The target is a DUF1858 domain-containing protein from Lactobacillales.

Target sequence: MLDNRINIDQPVYKMIQDHPEILDVLVELGFEPLANPTLLQSVGRVTSLRQGAKIINKPLASIIENLEWNGYQIITNQDLTE

Starting antibody Fv, numbered sequentially along each chain: VH: QVQLQQSRAELARPGASVKMSCKASGYTFTSYLMQWVKQRPGQALEWIGYIIPHNGNTKNNQKFKDKATLTADKSSSTAYMQLSSLTSDDSAVYYCARNGPAKIYWGQGTTLTVSS VL: DIVLTQSPAILSVTPGDSVSLSCRASQSYRVPVHWYQQRSHESPRLLITYTSSRASGIPSRFSGNGSGTDFTLNINSVETEDFGMYFCQQFKKLPYTFGGGTKLEIK

The two are predicted to dock like this:
Amino acid sequence: MLDNRINIDQPVYKMIQDHPEILDVLVELGFEPLANPTLLQSVGRVTSLRQGAKIINKPLASIIENLEWNGYQIITNQDLTE
Amino acid sequence: QVQLQQSRAELARPGASVKMSCKASGYTFTSYLMQWVKQRPGQALEWIGYIIPHNGNTKNNQKFKDKATLTADKSSSTAYMQLSSLTSDDSAVYYCARNGPAKIYWGQGTTLTVSS
Amino acid sequence: DIVLTQSPAILSVTPGDSVSLSCRASQSYRVPVHWYQQRSHESPRLLITYTSSRASGIPSRFSGNGSGTDFTLNINSVETEDFGMYFCQQFKKLPYTFGGGTKLEIK
Repeated sequence: MLDNRINIDQPVYKMIQDHPEILDVLVELGFEPLANPTLLQSVGRVTSLRQGAKIINKPLASIIENLEWNGYQIITNQDLTE
Repeated sequence: QVQLQQSRAELARPGASVKMSCKASGYTFTSYLMQWVKQRPGQALEWIGYIIPHNGNTKNNQKFKDKATLTADKSSSTAYMQLSSLTSDDSAVYYCARNGPAKIYWGQGTTLTVSS
Repeated sequence: DIVLTQSPAILSVTPGDSVSLSCRASQSYRVPVHWYQQRSHESPRLLITYTSSRASGIPSRFSGNGSGTDFTLNINSVETEDFGMYFCQQFKKLPYTFGGGTKLEIK
């Protein structure tokens, strides 16, 4: 069974390592800088999707709805500490 | 340029099975899920399910659980739907559609006619 | 299953009229909807995403809004190419469901 869970609080670099296919979806959603490998390996190691949504001025709820439309289950760091 | 090319129209007898295809081009096939939708003449669209080509996982409408089997071949960028135990109620146009945040691309449809 | 009820079933208008098409979701959840246009013998075409965002390439005469379980597709000054079927779709809860459609036809 393959994992479709996306933690919006983890660094996007780690997220994309775990889910390489998500990169194109994130770029289409508005995260165009992730298509630059240099930025992904630098800024992406310290920036989460939650933080990124704020940076690009998109509501987090909209980001979540789009990812759910693409078959992902959204979790947070709070979900992991329970 | 994104394109979904579906297989040609099918004529089948009741009780048979058919497998139709949806060949994707113009994008990374494994990055987006693929939906399948049924439309009988003059009627609304019905969601059959989707497949995640990257890992082969599917979500199916329970109504079609025993009717439709969804698969994908990453090497040929092609999604497939097999319909089994055909009845006249299965006569419809079947569409594949690629999801996406900003745009949804639809195939041209495959018409299935089930006749005795 | 979330049921989407579209009204009216048929809407007869003259080019240049402005119209509103209704989609109502059953009361289980507040959900965003997509709106599609389907011309005769064609595949569906995405018009509005996430209740109110126009899809790429869609003319500004199309707009969408929603409150609670009630959603509206507006067509400002209908053009001759706009006649056909319109469907709403919810995608928050599986199975995804479509409304029954509204046929927009020339008076």

All structures and binding changes described here are computed predictions, not experimental observations.

## Variant 1

Q: What happens on changing heavy leucine 33 to isoleucine, heavy asparagine 99 to methionine, heavy proline 101 to aspartate and light tyrosine 96 to valine?

A: A large predicted loss. In the starting design, heavy Asn99 hydrogen-bonds to the backbone of target Trp69 and, like light Tyr96, rests against that residue. Heavy Leu33 meets target Asn70, while heavy Pro101 covers target Val25, Glu28 and Leu29. Aspartate might be repelled by that glutamate, but the variant has no reliable pose to check.

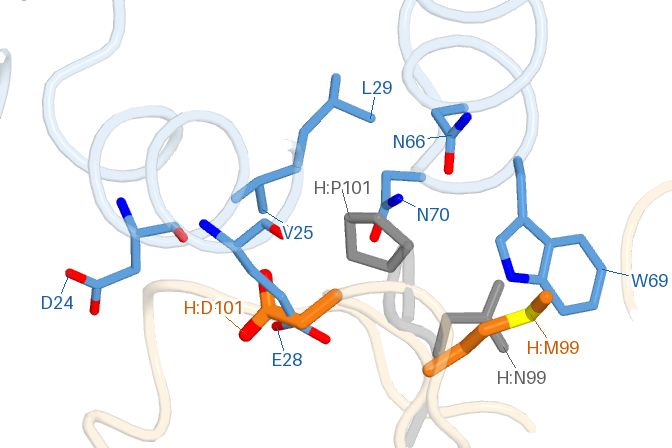
Heavy proline 101 to aspartate and asparagine 99 to methionine, overlaid on the earlier pose, with old side chains gray, new ones orange and target residues, including Glu28 and Trp69, blue. Dashes in these pictures mark polar contacts in a single prediction; the discussion ignores those that don't recur across predictions.

## Variant 2

Q: How about heavy tyrosine 54 in CDR-H2 and valine 101 in CDR-H3, made by changing histidine 54 to tyrosine and proline 101 to valine?

A: Predicted affinity is far higher, and this becomes the running best. Heavy Tyr54 reaches target Pro20 as well as Glu21. Heavy Val101 trades target Val25 for Asn66 and makes a backbone hydrogen bond to target Glu28, plausibly using the amide hydrogen that proline lacks. Neighboring heavy Gly100 gains a backbone bond to target Asn70. Either substitution could account for the gain.

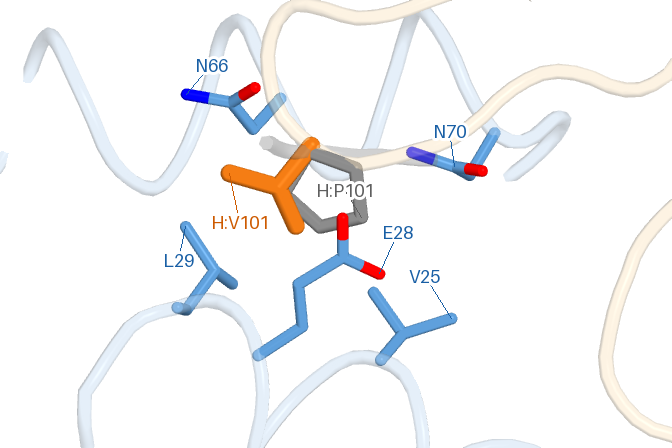
Heavy proline 101 to valine, beside target Glu28, Leu29 and Asn66.

## Variant 3

Q: Where do heavy valine 101 to proline and heavy alanine 102 to serine leave the design?

A: It ranks lower than the running best. Heavy Ser102 hydrogen-bonds to target Glu28, but the backbone bonds from heavy positions 100, 101 and 102 to target Asn70, Glu28 and Asn66, respectively, disappear. Proline may constrain the loop unfavorably, although serine could contribute.

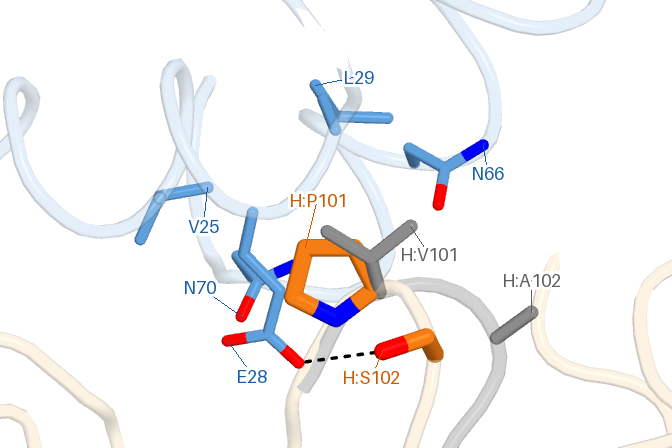
Heavy valine 101 to proline and alanine 102 to serine, near target Glu28 and Asn66.

## Variant 4

Q: What follows from heavy-chain substitutions of tyrosine 32 to arginine, arginine 98 to lysine, asparagine 99 to tryptophan and glycine 100 to serine?

A: The calculation strongly disfavors them. Target Glu28 gains a salt bridge from heavy Arg32 and a hydrogen bond from heavy Ser100. However, heavy Trp99 only rests against target Trp69, without asparagine's bond to its backbone, and heavy Thr28 releases target Asp24. New polar contacts evidently need not repay those surrendered.

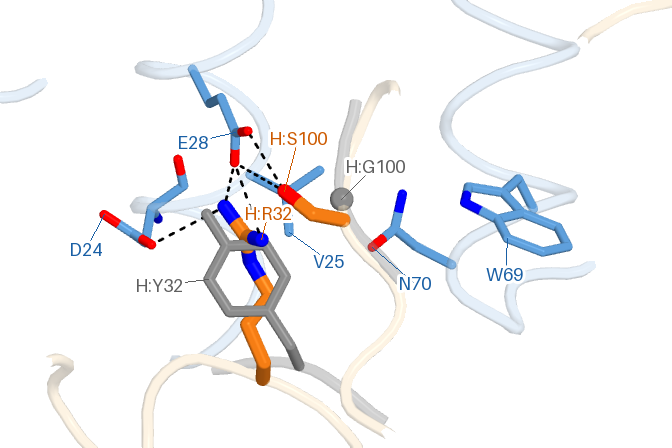
Heavy tyrosine 32 to arginine and glycine 100 to serine, with target Asp24, Glu28 and Trp69.

## Variant 5

Q: What is the effect of heavy isoleucine 52 to alanine with light phenylalanine 91 to tyrosine?

A: Predicted affinity is about the same, so neither is kept. Heavy Ile52 only grazes target Asn4, leaving little for alanine to lose. In CDR-L3, either aromatic ring lies against target Trp69.

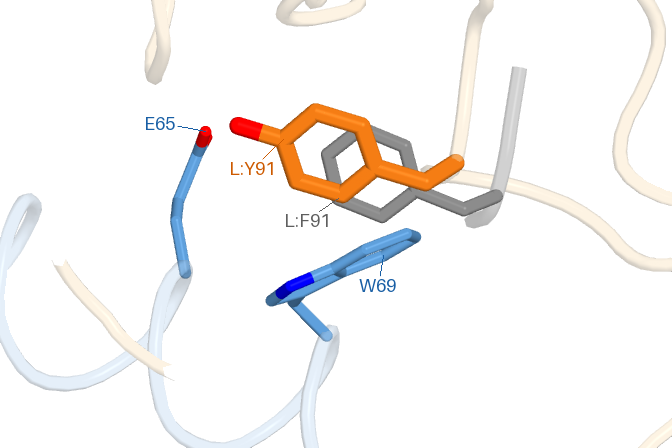
Light phenylalanine 91 to tyrosine, near target Glu65 and Trp69.

## Variant 6

Q: How do heavy tyrosine 32 to phenylalanine, heavy threonine 58 to alanine, heavy asparagine 99 to histidine and light tyrosine 50 to leucine fare?

A: They come out far behind in the prediction, with no dependable pose. Side chains that make hydrogen bonds are replaced, which may explain it: heavy Tyr32 bonds to target Glu28, heavy Asn99 to target Trp69, and light Tyr50 to target Asn66. Heavy Thr58 has no lasting contact.

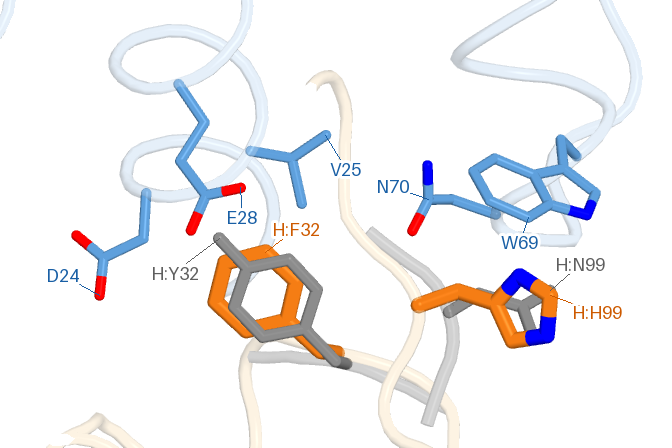
Heavy tyrosine 32 to phenylalanine and asparagine 99 to histidine, with target Glu28 and Trp69.

## Variant 7

Q: What if the heavy chain changes threonine 30 to tyrosine, asparagine 99 to tyrosine, glycine 100 to alanine and valine 101 to tyrosine?

A: Predicted affinity is far lower, and placement is uncertain. In the running best, heavy residues 99 to 101 lie close enough to hydrogen-bond with target Glu28, Trp69 and Asn70. Enlarging all three may crowd this stretch of CDR-H3.

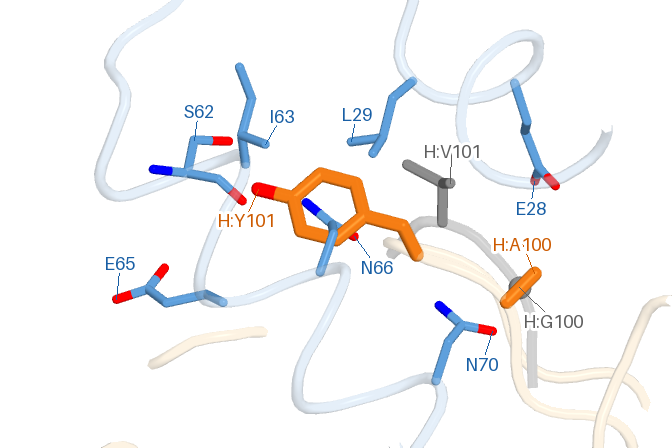
Heavy valine 101 to tyrosine and glycine 100 to alanine, overlaid on the earlier pose near target Glu28, Asn66 and Asn70.

## Variant 8

Q: And tyrosine 50 to phenylalanine, tyrosine 54 to lysine, asparagine 99 to aspartate and lysine 103 to arginine, all heavy?

A: The variant ranks far lower. Without a trustworthy pose, explanations are tentative. Heavy Lys54 removes the ring lying on target Pro20 and Glu21, and heavy Asp99, though shaped like asparagine, lacks its side-chain donor for the backbone of target Trp69.

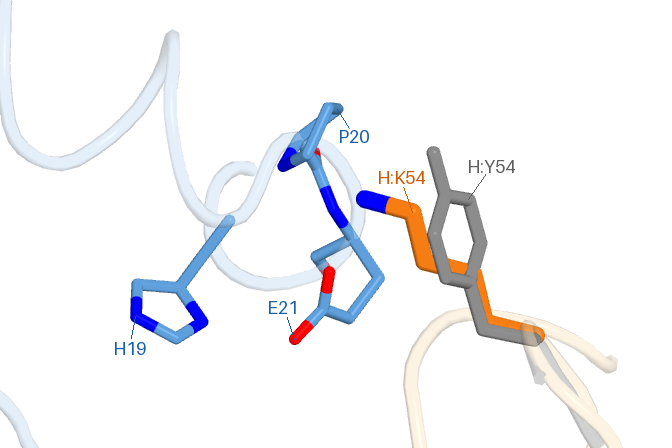
Heavy tyrosine 54 to lysine, overlaid on the earlier pose beside target His19, Pro20 and Glu21.

## Variant 9

Q: Within CDR-H2, what do heavy isoleucine 52 to phenylalanine and heavy asparagine 55 to leucine do?

A: The prediction is roughly level, and the running best stays. Heavy Phe52 reaches target Glu21 and Tyr72, while heavy Leu55 meets target Asp3. These added contacts do not explain the unchanged rank.

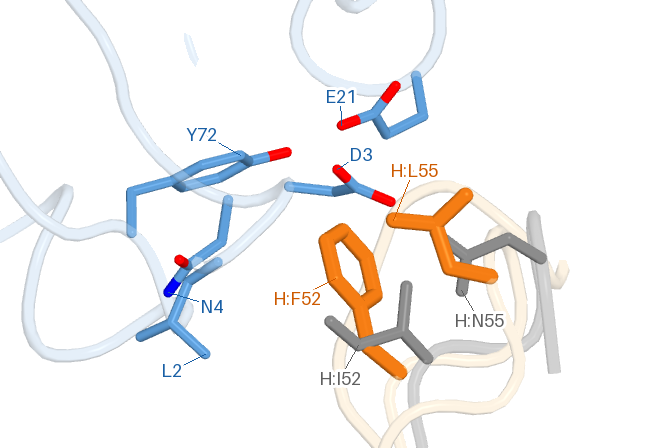
Heavy asparagine 55 to leucine and isoleucine 52 to phenylalanine, with target Asp3, Glu21 and Tyr72.

## Variant 10

Q: How does the calculation treat heavy tyrosine 54 to arginine with heavy valine 101 to histidine?

A: It strongly disfavors the pair and settles on no clear pose. Arginine might seem suited to target Glu21, but it sacrifices tyrosine's flat packing surface. Histidine may fit poorly where the smaller, nonpolar valine meets target Leu29.

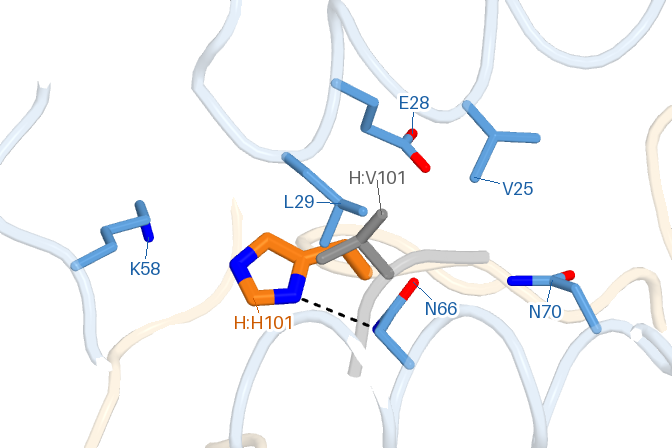
Heavy valine 101 to histidine, among target Glu28, Leu29 and Asn66.

## Variant 11

Q: What comes of heavy isoleucine 52 to phenylalanine alongside light tyrosine 96 to tryptophan?

A: A predicted gain, and both enter the running best. Heavy Phe52 again meets target Glu21 and Tyr72. Light Trp96 settles against target Trp69, which tyrosine only brushes, and light Pro32 and Lys92 pick up target Glu65 and Glu68. Comparison with variant 9 points toward the larger tryptophan ring, although heavy Leu55 could be masking a benefit of phenylalanine there.

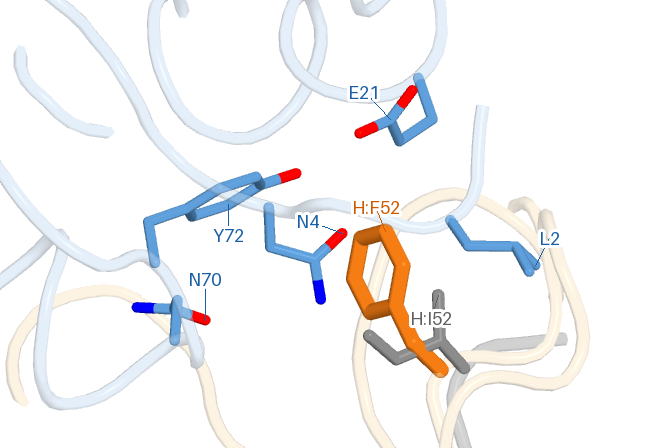
Heavy isoleucine 52 to phenylalanine, beside target Asn4, Glu21 and Tyr72.

## Variant 12

Q: Where does heavy tyrosine 50 to serine plus light lysine 92 to asparagine rank?

A: Far lower. The salt bridge from light Lys92 to target Glu68 disappears, as does the heavy-chain ring near target Gly71. Heavy Ser50 now touches target Trp69, but the antibody sits differently, suggesting that one or both original residues help orient it.

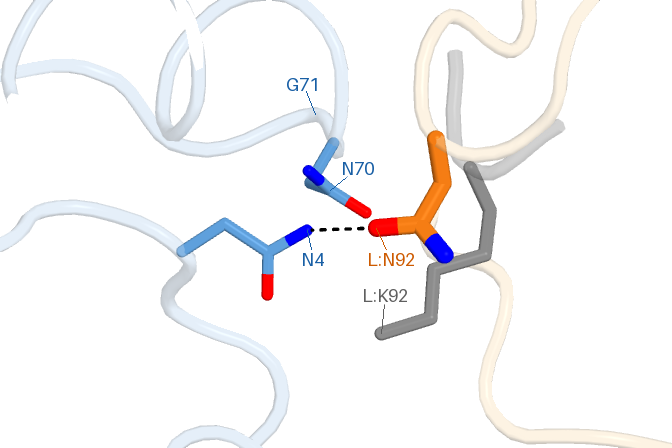
Light lysine 92 to asparagine, with the old binder overlaid on the new pose near target Asn4, Asn70 and Gly71.

## Variant 13

Q: What about heavy tyrosine 32 to isoleucine and heavy phenylalanine 52 to proline?

A: The predicted loss is large. Heavy Ile32 cannot reproduce tyrosine's hydrogen bond to target Glu28 and hardly reaches target Val25. Heavy Pro52 gives up target Glu21 and Tyr72. Both replacements seem too short for the gaps that the rings span.

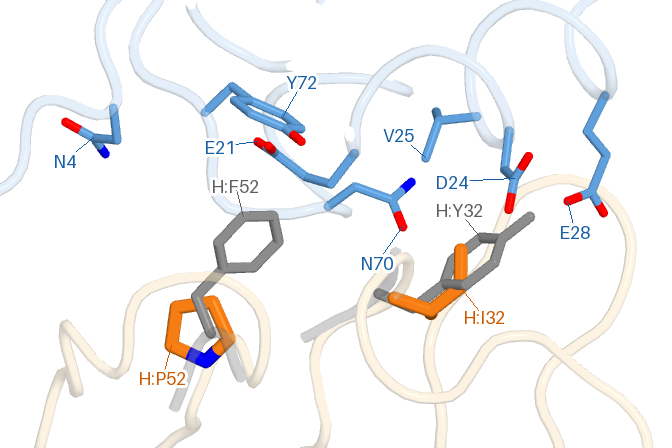
Heavy tyrosine 32 to isoleucine and phenylalanine 52 to proline, with target Glu21, Val25, Glu28 and Tyr72.

## Variant 14

Q: How does the design respond to heavy leucine 33 to tyrosine and heavy asparagine 55 to serine?

A: Its predicted affinity is much lower. Heavy Tyr33 keeps target Asn70, adds target Gly71 and hydrogen-bonds to the backbone of target Trp69, while heavy Ser55 loses only a glancing touch on target Leu2. The contacts leave this result unexplained.

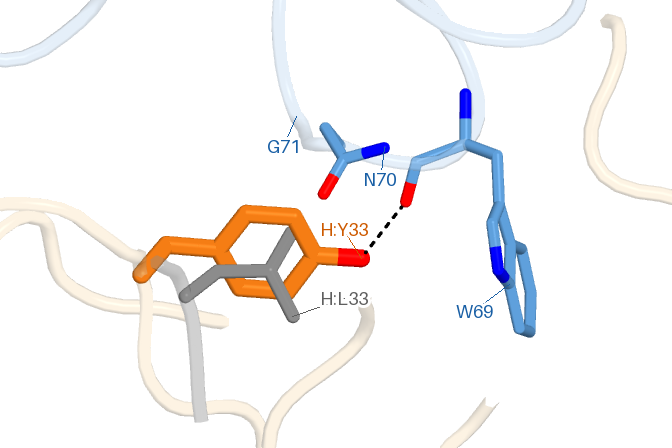
Heavy leucine 33 to tyrosine, beside target Trp69, Asn70 and Gly71.

## Variant 15

Q: What results from heavy serine 31 to lysine, heavy phenylalanine 52 to valine, heavy arginine 98 to asparagine and light glutamine 89 to leucine?

A: This variant comes out far behind in the prediction. Heavy Lys31 trades a hydrogen bond to target Asp24 for a salt bridge to target Glu28, and heavy Val52 loses the ring's packing. The antibody shifts, and backbone bonds from heavy Gly100 and Val101 to target Asn70 and Glu28 break. These losses probably outweigh the new charge pair.

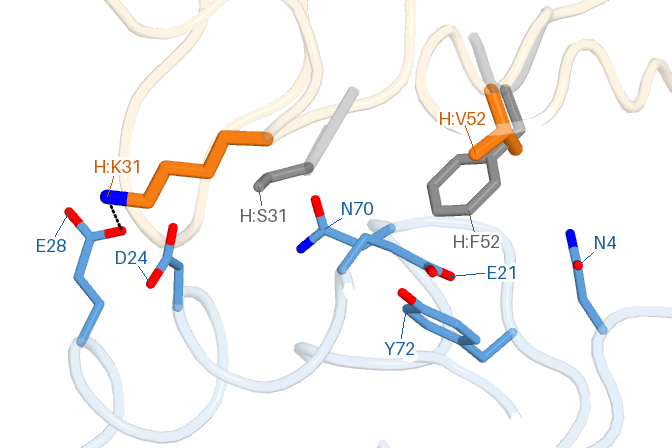
Heavy serine 31 to lysine and phenylalanine 52 to valine, with target Asp24, Glu28 and Tyr72.

## Variant 16

Q: Suppose the heavy chain changes asparagine 55 to valine, lysine 59 to leucine, asparagine 99 to valine and valine 101 to asparagine. What then?

A: A large predicted loss, with the pose unresolved. The CDR-H2 positions contribute little contact, so suspicion falls on CDR-H3. There the exchange puts a nonpolar side chain where a donor meets target Trp69's backbone, and a polar one beside target Leu29.

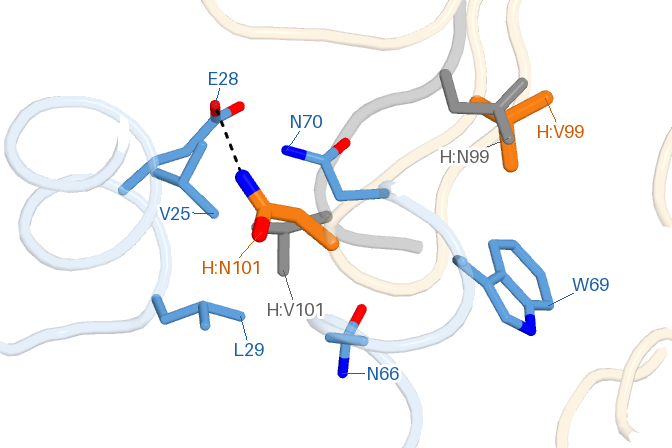
Heavy valine 101 to asparagine and asparagine 99 to valine, near target Leu29 and Trp69.

## Variant 17

Q: In CDR-H1, how do heavy threonine 30 to arginine and heavy tyrosine 32 to tryptophan compare with the running best?

A: They rank about even and are not kept. Heavy Arg30 stays peripheral. Heavy Trp32 lies against target Val25 and Glu28 without tyrosine's hydrogen bond. New bonds from heavy Ser31 to target Glu21 and Asn70 may offset this and the backbone bonds lost in CDR-H3.

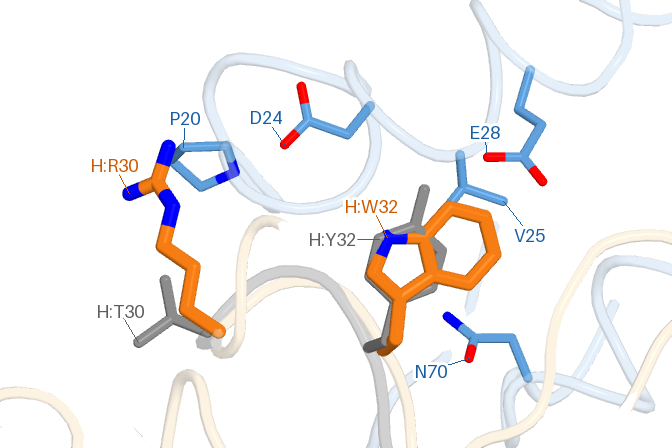
Heavy tyrosine 32 to tryptophan and threonine 30 to arginine, with target Pro20, Val25 and Glu28.

## Variant 18

Q: What happens with heavy leucine 33 to isoleucine, heavy alanine 102 to serine, heavy lysine 103 to glycine and light tyrosine 50 to phenylalanine?

A: The calculation favors the set, which becomes the running best. Heavy Ile33 adds target Gly71, and heavy Ser102 adds a side-chain hydrogen bond to target Asn66. Light Phe50 loses its own bond to that asparagine but reaches target Trp69. Heavy Gly103 keeps the backbone bond to target Trp69, while target Glu28 loses the lysine salt bridge and its bond to heavy Val101. Serine may take over the tyrosine hydroxyl's role, but no substitution can be credited alone.

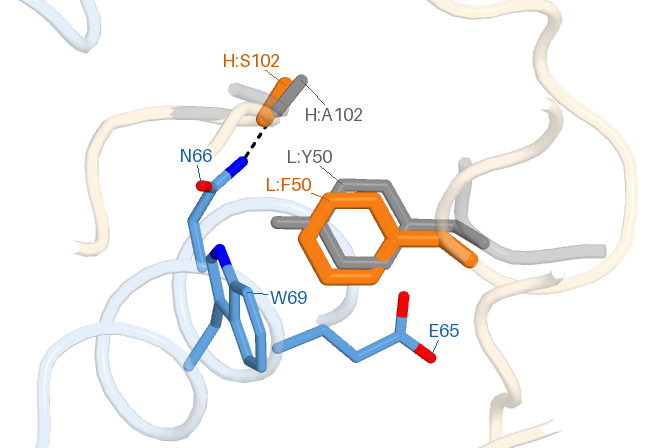
Light tyrosine 50 to phenylalanine and heavy alanine 102 to serine, beside target Glu65, Asn66 and Trp69.

## What the predictions favor

The overall best design combines variants 2, 11 and 18, and its predicted affinity is far higher than the starting design's.

Its sequence: VH: QVQLQQSRAELARPGASVKMSCKASGYTFTSYIMQWVKQRPGQALEWIGYIFPYNGNTKNNQKFKDKATLTADKSSSTAYMQLSSLTSDDSAVYYCARNGVSGIYWGQGTTLTVSS VL: DIVLTQSPAILSVTPGDSVSLSCRASQSYRVPVHWYQQRSHESPRLLITFTSSRASGIPSRFSGNGSGTDFTLNINSVETEDFGMYFCQQFKKLPWTFGGGTKLEIK

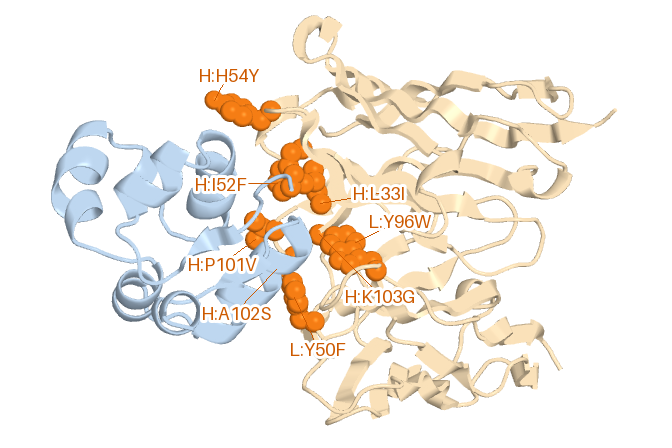
The whole final complex, with the target pale blue, the binder pale orange and side chains that differ from the start as orange spheres.

The predictions favor enclosing target Trp69 with aromatic rings, here light Phe50, Phe91 and Trp96, while CDR-H3 supplies hydrogen bonds. That loop does best with compact residues: heavy Asn99, Gly100 and Gly103 bonding to target Trp69, nonpolar heavy Val101 against target Val25, Glu28 and Leu29, and heavy Ser102 bonding to target Asn66.

Around this center, they favor rings at heavy 32, 50, 52 and 54, which cover target Val25, Gly71, Tyr72 and Pro20, respectively, and an aliphatic residue at heavy 33. Heavy Ser31 offers a hydroxyl to target Asp24, and positively charged light Arg30 and Lys92 pair with target Glu65 and Glu68.

They disfavor variants that replace heavy Asn99, put bulky or polar residues at heavy 101, or strip away the heavy-chain rings, even when a new salt bridge to target Glu28 forms. Because the substitutions always come in groups, each preference remains an inference.